Biochemist: The target, from elongation factor Tu of Pseudomonadota, is: MENIIATVEISIDVPDPKVSGVRTGYSPHHKFARIDWLASGKHVYDDTDVHYPGETLKAKIKFASWEHMRDSVGVGDHFEILENDRLIGHGVVDAIL

The starting design, a 92-residue minibinder, is: MKLELMIQQVNEKFREISVSLIDDDNRDQEHFAILLKKDASEEEIKLAVEALFKAIKKAMKDAGVSPYSGTVKITAEDVKELIEKGKLEIDI

Structure prediction before any mutation:
């Protein structure tokens, strides 16, 4: 069961855009301002298509460390999406599930 | 192609270990993570990492991508490096 619903942007304006795209199952790191680690989480989108830089998507996200994050994540919180140290995009929490 | 391991402190009691598949064009990244207790032994960490390697290999097969050959293993020294530096890369 996913932990949040978020609006996610796969960014073009980054040093190394993810030109191959993303699809359901994409599992990057997430950096929230109030969380001291890069939190791994799995994205589920509304479809099975590949989505490319420039797209904004609604995603459900399930975090491996949710039990240790939940008190520090709220609706309206922004986060970065990363593959280790590679910036991929950004998101904002729409709902806590 | 590389497997990139990361270990991060979550709080006083837990760490998150993750494994990412990195190819030359960053196209087919697979990523899996697990929590372990901070006091998990090096052997428990090794076993957890090896389970993550198996998960990545299975995900590659399920996606129809030719998986890396053989079985990737890590040594006790690799585990020590992962713990000390927080990261470890393995060529595959």
């Amino acid at each position: 069961m996913e932990n949040i619903i978020a609006t996610v942007e796969i960014s073009i304006d980054v040093p190394d855009p993810k030109v191959s795209g993303v699809r359901t199952g994409y599992s990057p790191h997430h950096k929230f301002a109030r969380i001291d680690w890069l939190a791994s989480g799995k994205h589920v989108y509304d479809d099975t298509d590949v989505h490319y830089p420039g797209e904004t998507l609604k995603a459900k996200i399930k975090f491996a460390s949710w039990e240790h994050m939940r008190d520090s994540v709220g609706v309206g919180d922004h986060f970065e999406i990363l593959e280790n140290d590679r910036l991929i995009g950004h998101g904002v929490v729409d709902a806590i599930l | 192609m590389k497997l990139e391991l990361m270990i991060q402190q979550v709080n006083e009691k837990f760490r998150e270990i993750s494994v990412s598949l990195i190819d030359d064009d960053n196209r087919d990244q697979e990523h899996f993570a697990i929590l372990l207790k901070k006091d998990a032994s090096e052997e428990e960490i090794k076993l957890a990492v090896e389970a993550l390697f198996k998960a990545i290999k299975k995900a590659m097969k399920d996606a129809g991508v030719s998986p890396y050959s053989g079985t990737v293993k890590i040594t006790a020294e690799d585990v020590k490096e992962l713990i000390e530096k927080g990261k470890l890369e393995i060529d595959i």

Where do they meet?

Structural biologist: The binder's strands lie across a target surface that includes H29, W37, L38, S40, H68 and N84. All structures and outcomes here come from computation, and none from measurement.

Biochemist: What does Q29M do? That binder glutamine, on strand 3, rests against target E83.

Structural biologist: It is predicted to be harmless but no gain, so the starting design remains the incumbent, our best so far. Methionine finds no lasting partner, suggesting that the contact contributes little.

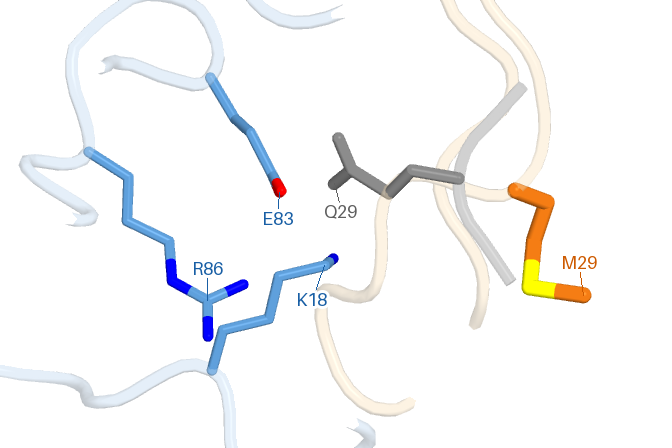
Q29M near target K18, E83 and R86, with the old side chain gray, the new one orange and target residues blue. Each close-up shows one of several predicted models, with close polar atoms joined by dashes; some don't hold up in repeat predictions, and the text doesn't count them.

Biochemist: On the same strand, H31 touches target S27, H29 and S40, hydrogen-bonding to S40. What about H31N?

Structural biologist: The variant ranks better and becomes the incumbent. Asparagine keeps the S40 bond and adds one to the target's S27 backbone, so a compact amide may suit this polar spot. Binder R27 and D28 also form salt bridges to target D16 and K18, respectively.

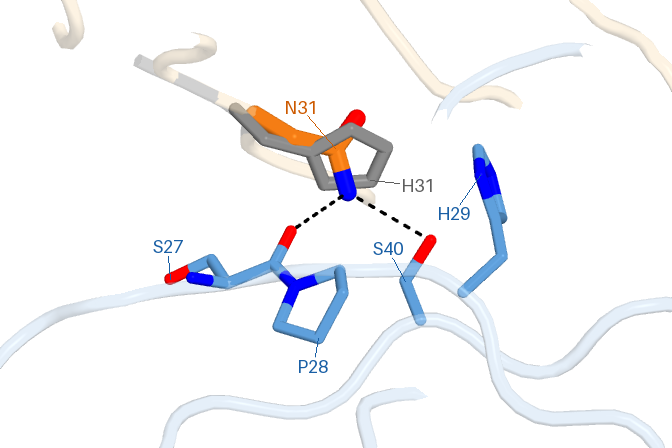
H31N beside target S27, H29 and S40.

Biochemist: Further along, L35 leans on target S65. How does L35V fare?

Structural biologist: Predicted affinity increases, and the edit is kept. Valine still touches S65, while binder R27 loses both its bridge to target D16 and its proximity to the like-charged target R86. These contacts don't clearly explain the gain.

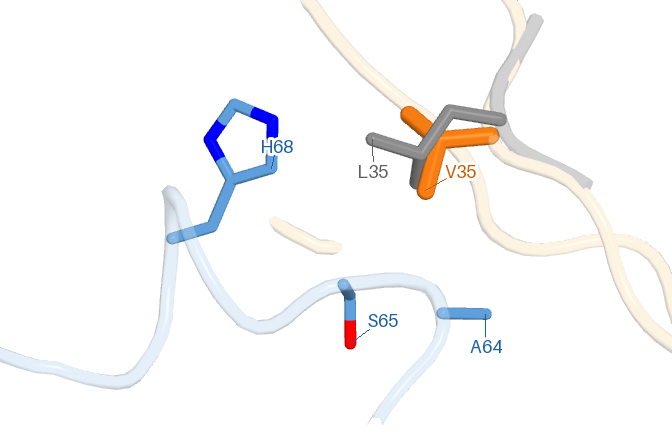
L35V with target A64, S65 and H68.

Biochemist: In a binder loop, D28 hydrogen-bonds to target S20. What happens with D28S?

Structural biologist: The modelled interaction gets weaker, so aspartate stays. Serine lies against target E83, with a backbone hydrogen bond, but the S20 bond is gone and binder R27 approaches target R86. That repulsion may contribute.

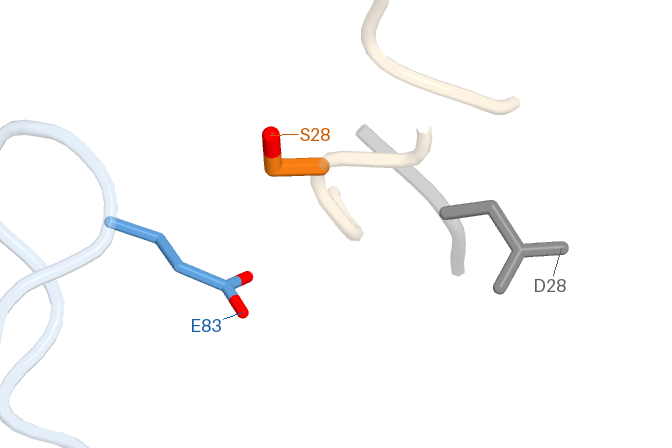
D28S near target E83, with the old binder superimposed on the new pose.

Biochemist: Suppose Q8V comes with S20T. On strand 1, Q8 contacts target W37 and L38 and bonds to the L38 backbone; binder S20, on strand 2, grazes target H29 and N84.

Structural biologist: The pair ranks far worse and is dropped. Valine retains only W37, and threonine just brushes H29. I suspect the lost backbone bond, which valine's side chain cannot make, but neither edit is isolated.

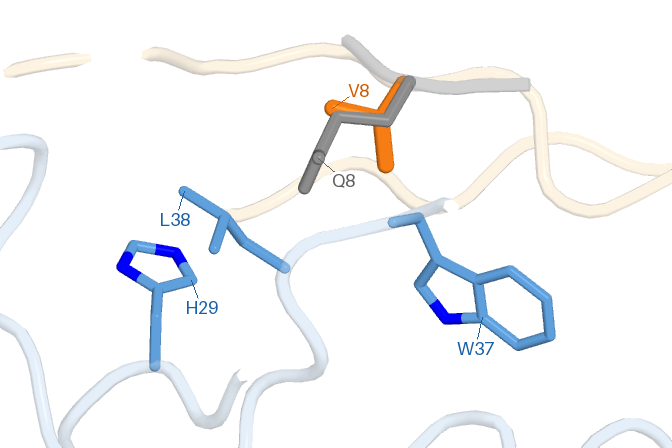
Q8V with target H29, W37 and L38.

Biochemist: E16, on strand 2, touches target W37 and hydrogen-bonds to target S40 and S65. And E16I?

Structural biologist: Predicted affinity hardly moves, and the incumbent stands. Isoleucine keeps W37 but gives up those bonds, and binder N11 loses its bond to target H68. New contacts, from binder N31 to target H29 and binder V35 to H68, may compensate.

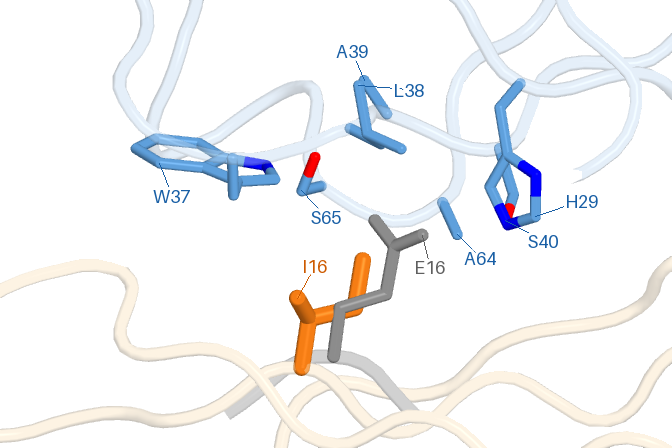
E16I among target W37, S40 and S65.

Biochemist: On that strand, F14 sits against target H68. What comes of F14L?

Structural biologist: It is predicted to impair binding severely, so phenylalanine stays. Leucine still reaches H68, but binder N11 loses its bond there and binder E16 leaves target W37. Perhaps the aromatic ring holds this region in register.

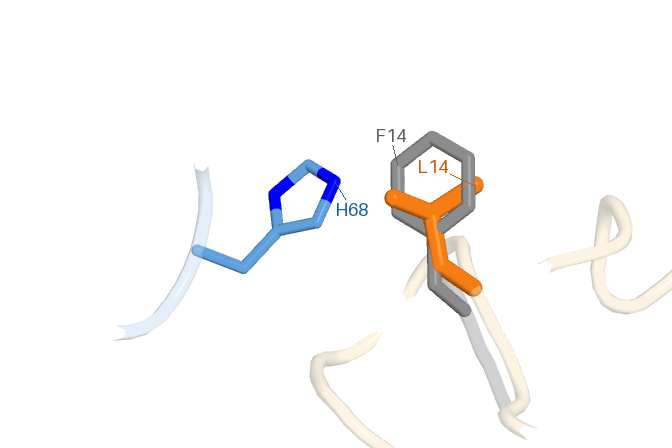
F14L beside target H68.

Biochemist: Back at binder Q29, which lies against target E83, what does Q29Y do?

Structural biologist: The variant ranks about level with the incumbent, which keeps its place. Tyrosine retains E83 and hydrogen-bonds to target H29, while binder R27 regains its bridge to target D16 but nears target R86. As with methionine, the position seems tolerant, and an extra bond need not bring a net gain.

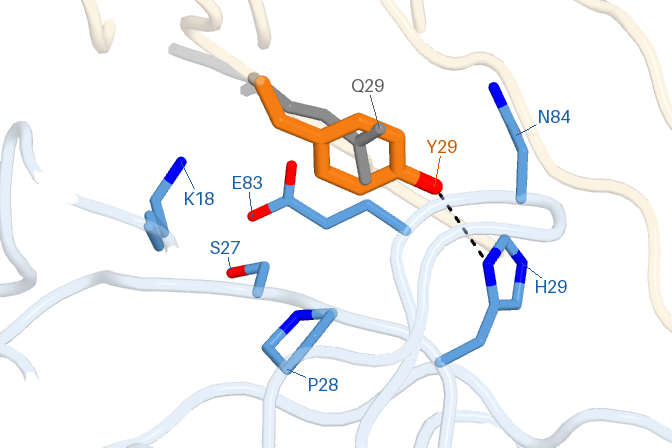
Q29Y near target H29, E83 and N84.

Biochemist: What about E4S with Q8L? E4, on strand 1, hydrogen-bonds to target N84, while Q8 holds target W37 and L38.

Structural biologist: The modelled interaction gets much weaker, and neither is kept. Both new residues lack steady contacts, and binder V10 and N11 let go of target H68. Losing glutamine's bond to the target backbone may again matter, though E4S could share the blame.

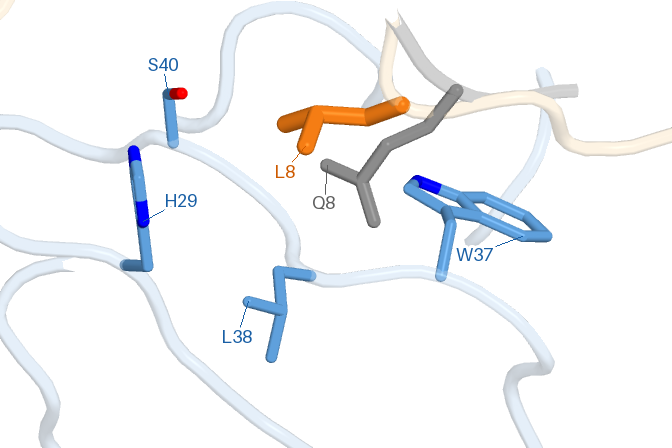
Q8L with target H29, W37, L38 and S40.

Biochemist: And E4Q together with F14N, where the old residues meet target N84 and H68, respectively?

Structural biologist: Predicted affinity decreases sharply, so both are discarded. Glutamine loses N84. Asparagine still touches H68, but binder Q8 loses target W37 and its bond to the target's L38 backbone. That fits a need for the ring at position 14, although the two edits cannot be separated.

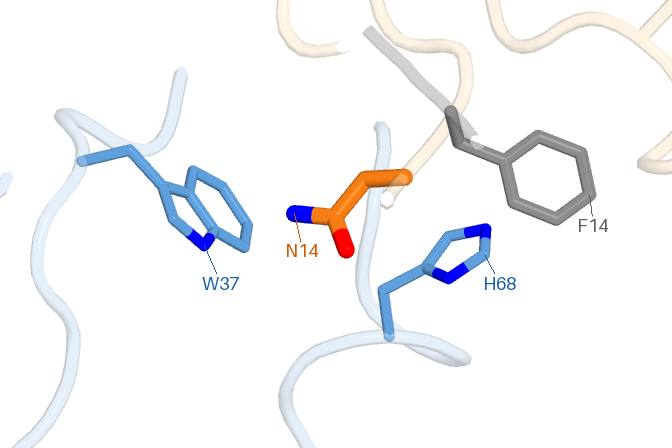
F14N beside target W37 and H68.

Biochemist: How does E4K fare, reversing the charge of the residue that bonds to target N84?

Structural biologist: It is predicted to be helpful, and this variant takes over as incumbent. Lysine rests against N84 without the hydrogen bond, but binder S20 now makes one there. Binder M6 gains contact with target H29, and binder R27 bridges to target D16. A positive charge may suit the neighbourhood of target E83 and D85, though the lysine forms no salt bridge.

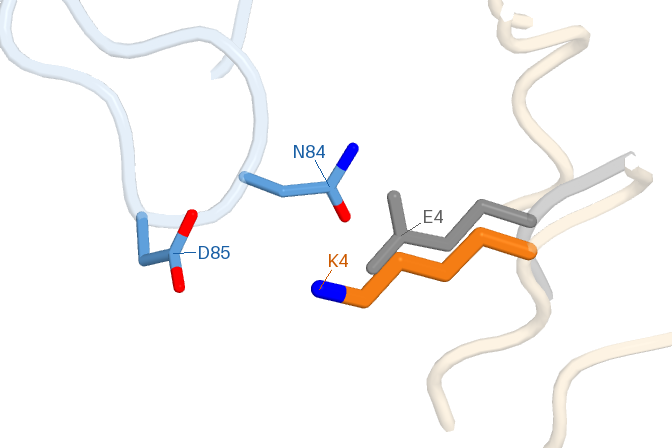
E4K next to target N84 and D85.

Biochemist: What if F14, against target H68, becomes arginine in F14R?

Structural biologist: That ranks far worse and is rejected. The prediction cannot place the binder reliably, so there are no contacts to interpret. A flexible, charged side chain is presumably a poor substitute for the ring.

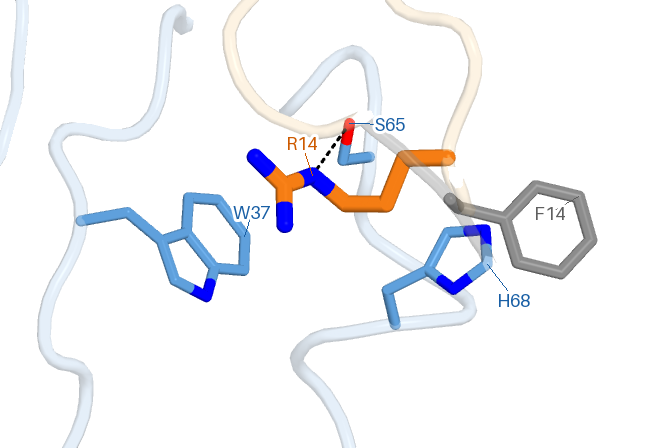
F14R with target W37, S65 and H68.

Biochemist: N11, on strand 1, hydrogen-bonds to the same target histidine. What does N11L do?

Structural biologist: It is predicted to be very harmful, so asparagine remains. Leucine has no stable partner, and binder M6, V10 and E16 lose target H29, H68 and W37, respectively. The H68 bond also vanishes with E16I at no evident cost, so the wider loss of packing may matter more than that bond alone.

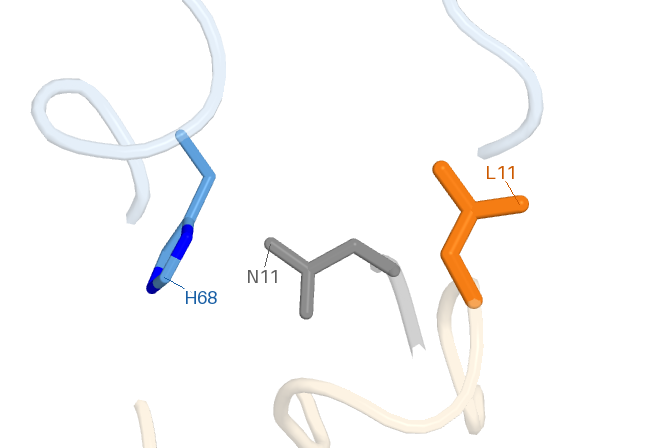
N11L near target H68.

Biochemist: In the binder loop, R27 now bridges to target D16 but sits against target R86. Binder D28 bonds to target N84 and lies against the like-charged target E83, with a backbone bond. What about R27Q with D28S?

Structural biologist: The modelled interaction gets stronger, and both edits enter the incumbent. Glutamine hydrogen-bonds to target S20 and R86, serine has backbone bonds with target K18 and E83, and binder N26 gains one with R86. Neutral polar residues probably relieve both repulsions. D28S alone ranks worse in the earlier background, so its effect may depend on its neighbours, but R27Q is never tried alone.

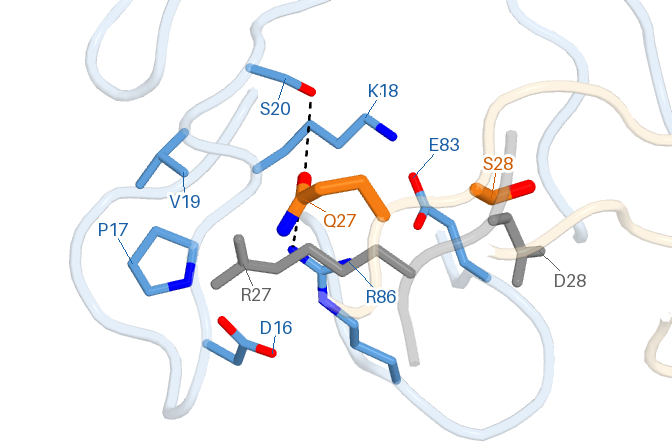
R27Q and D28S among target D16, K18, S20, E83 and R86.

Biochemist: Suppose F14G is combined with Q27Y. F14 touches target H68, and Q27 has those bonds to target S20 and R86.

Structural biologist: Together they are predicted to impair binding greatly, and the incumbent holds. Glycine makes no lasting contact, tyrosine only skims target K18, S20 and R86, and binder S28 comes away from target E83. Either edit could be responsible, since both patches are disturbed.

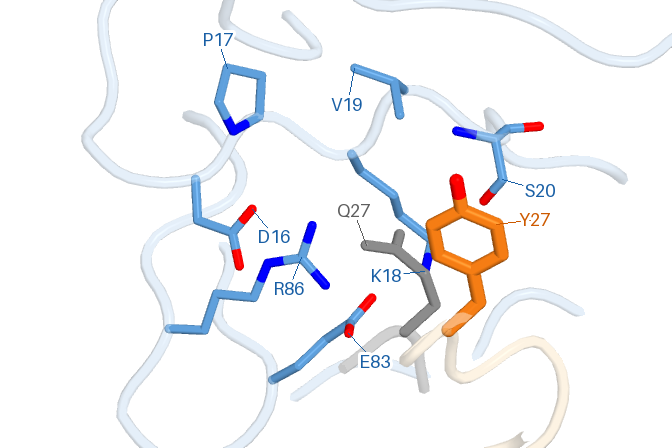
Q27Y near target K18, S20, E83 and R86.

Biochemist: K13, in a binder loop, has no regular partner on the target. What happens with K13D?

Structural biologist: Predicted affinity is essentially unchanged, and lysine stays. Aspartate finds no partner either, which probably explains why the charge reversal matters so little.

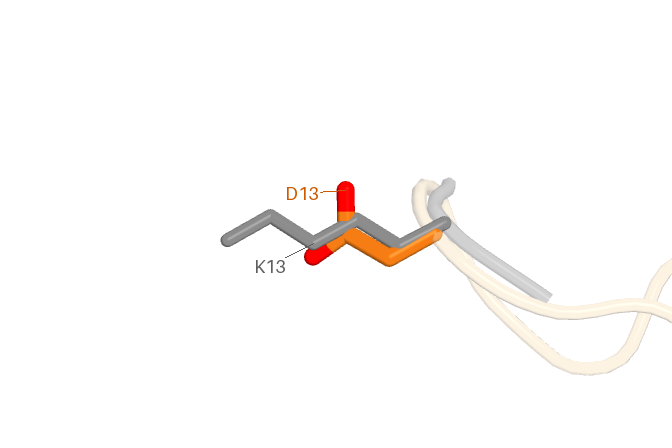
K13D, with no target residue close enough to be drawn.

Biochemist: Which design ranks best overall?

Structural biologist: The one carrying E4K, R27Q, D28S, H31N and L35V. It ranks far better than the start, and its interface is predicted with confidence. Its sequence is: MKLKLMIQQVNEKFREISVSLIDDDNQSQENFAIVLKKDASEEEIKLAVEALFKAIKKAMKDAGVSPYSGTVKITAEDVKELIEKGKLEIDI

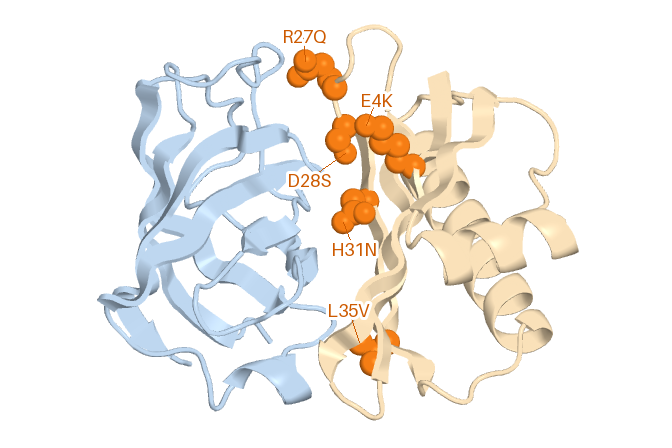
The whole final complex, with the target pale blue, the binder pale orange and the side chains that differ from the start as orange spheres.

Biochemist: So what does this target want from a binder?

Structural biologist: The predictions favor a firm hold on target W37, L38 and H68. On the binder, that means phenylalanine at 14, asparagine at 11 and probably glutamine at 8 to reach the target backbone, with M6 and V10 packing alongside. They also favor a small amide at 31 for target S27 and S40, valine over leucine at 35, lysine at 4, and neutral hydrogen-bonding residues at 27 and 28 together. Binder positions 13, 16 and 29 tolerate the edits tried.

They disfavor giving up the ring at 14 or putting aliphatic side chains in place of the amides at 11 and, less certainly, 8. Loop charges that face like charges on target E83 and R86 also seem best avoided.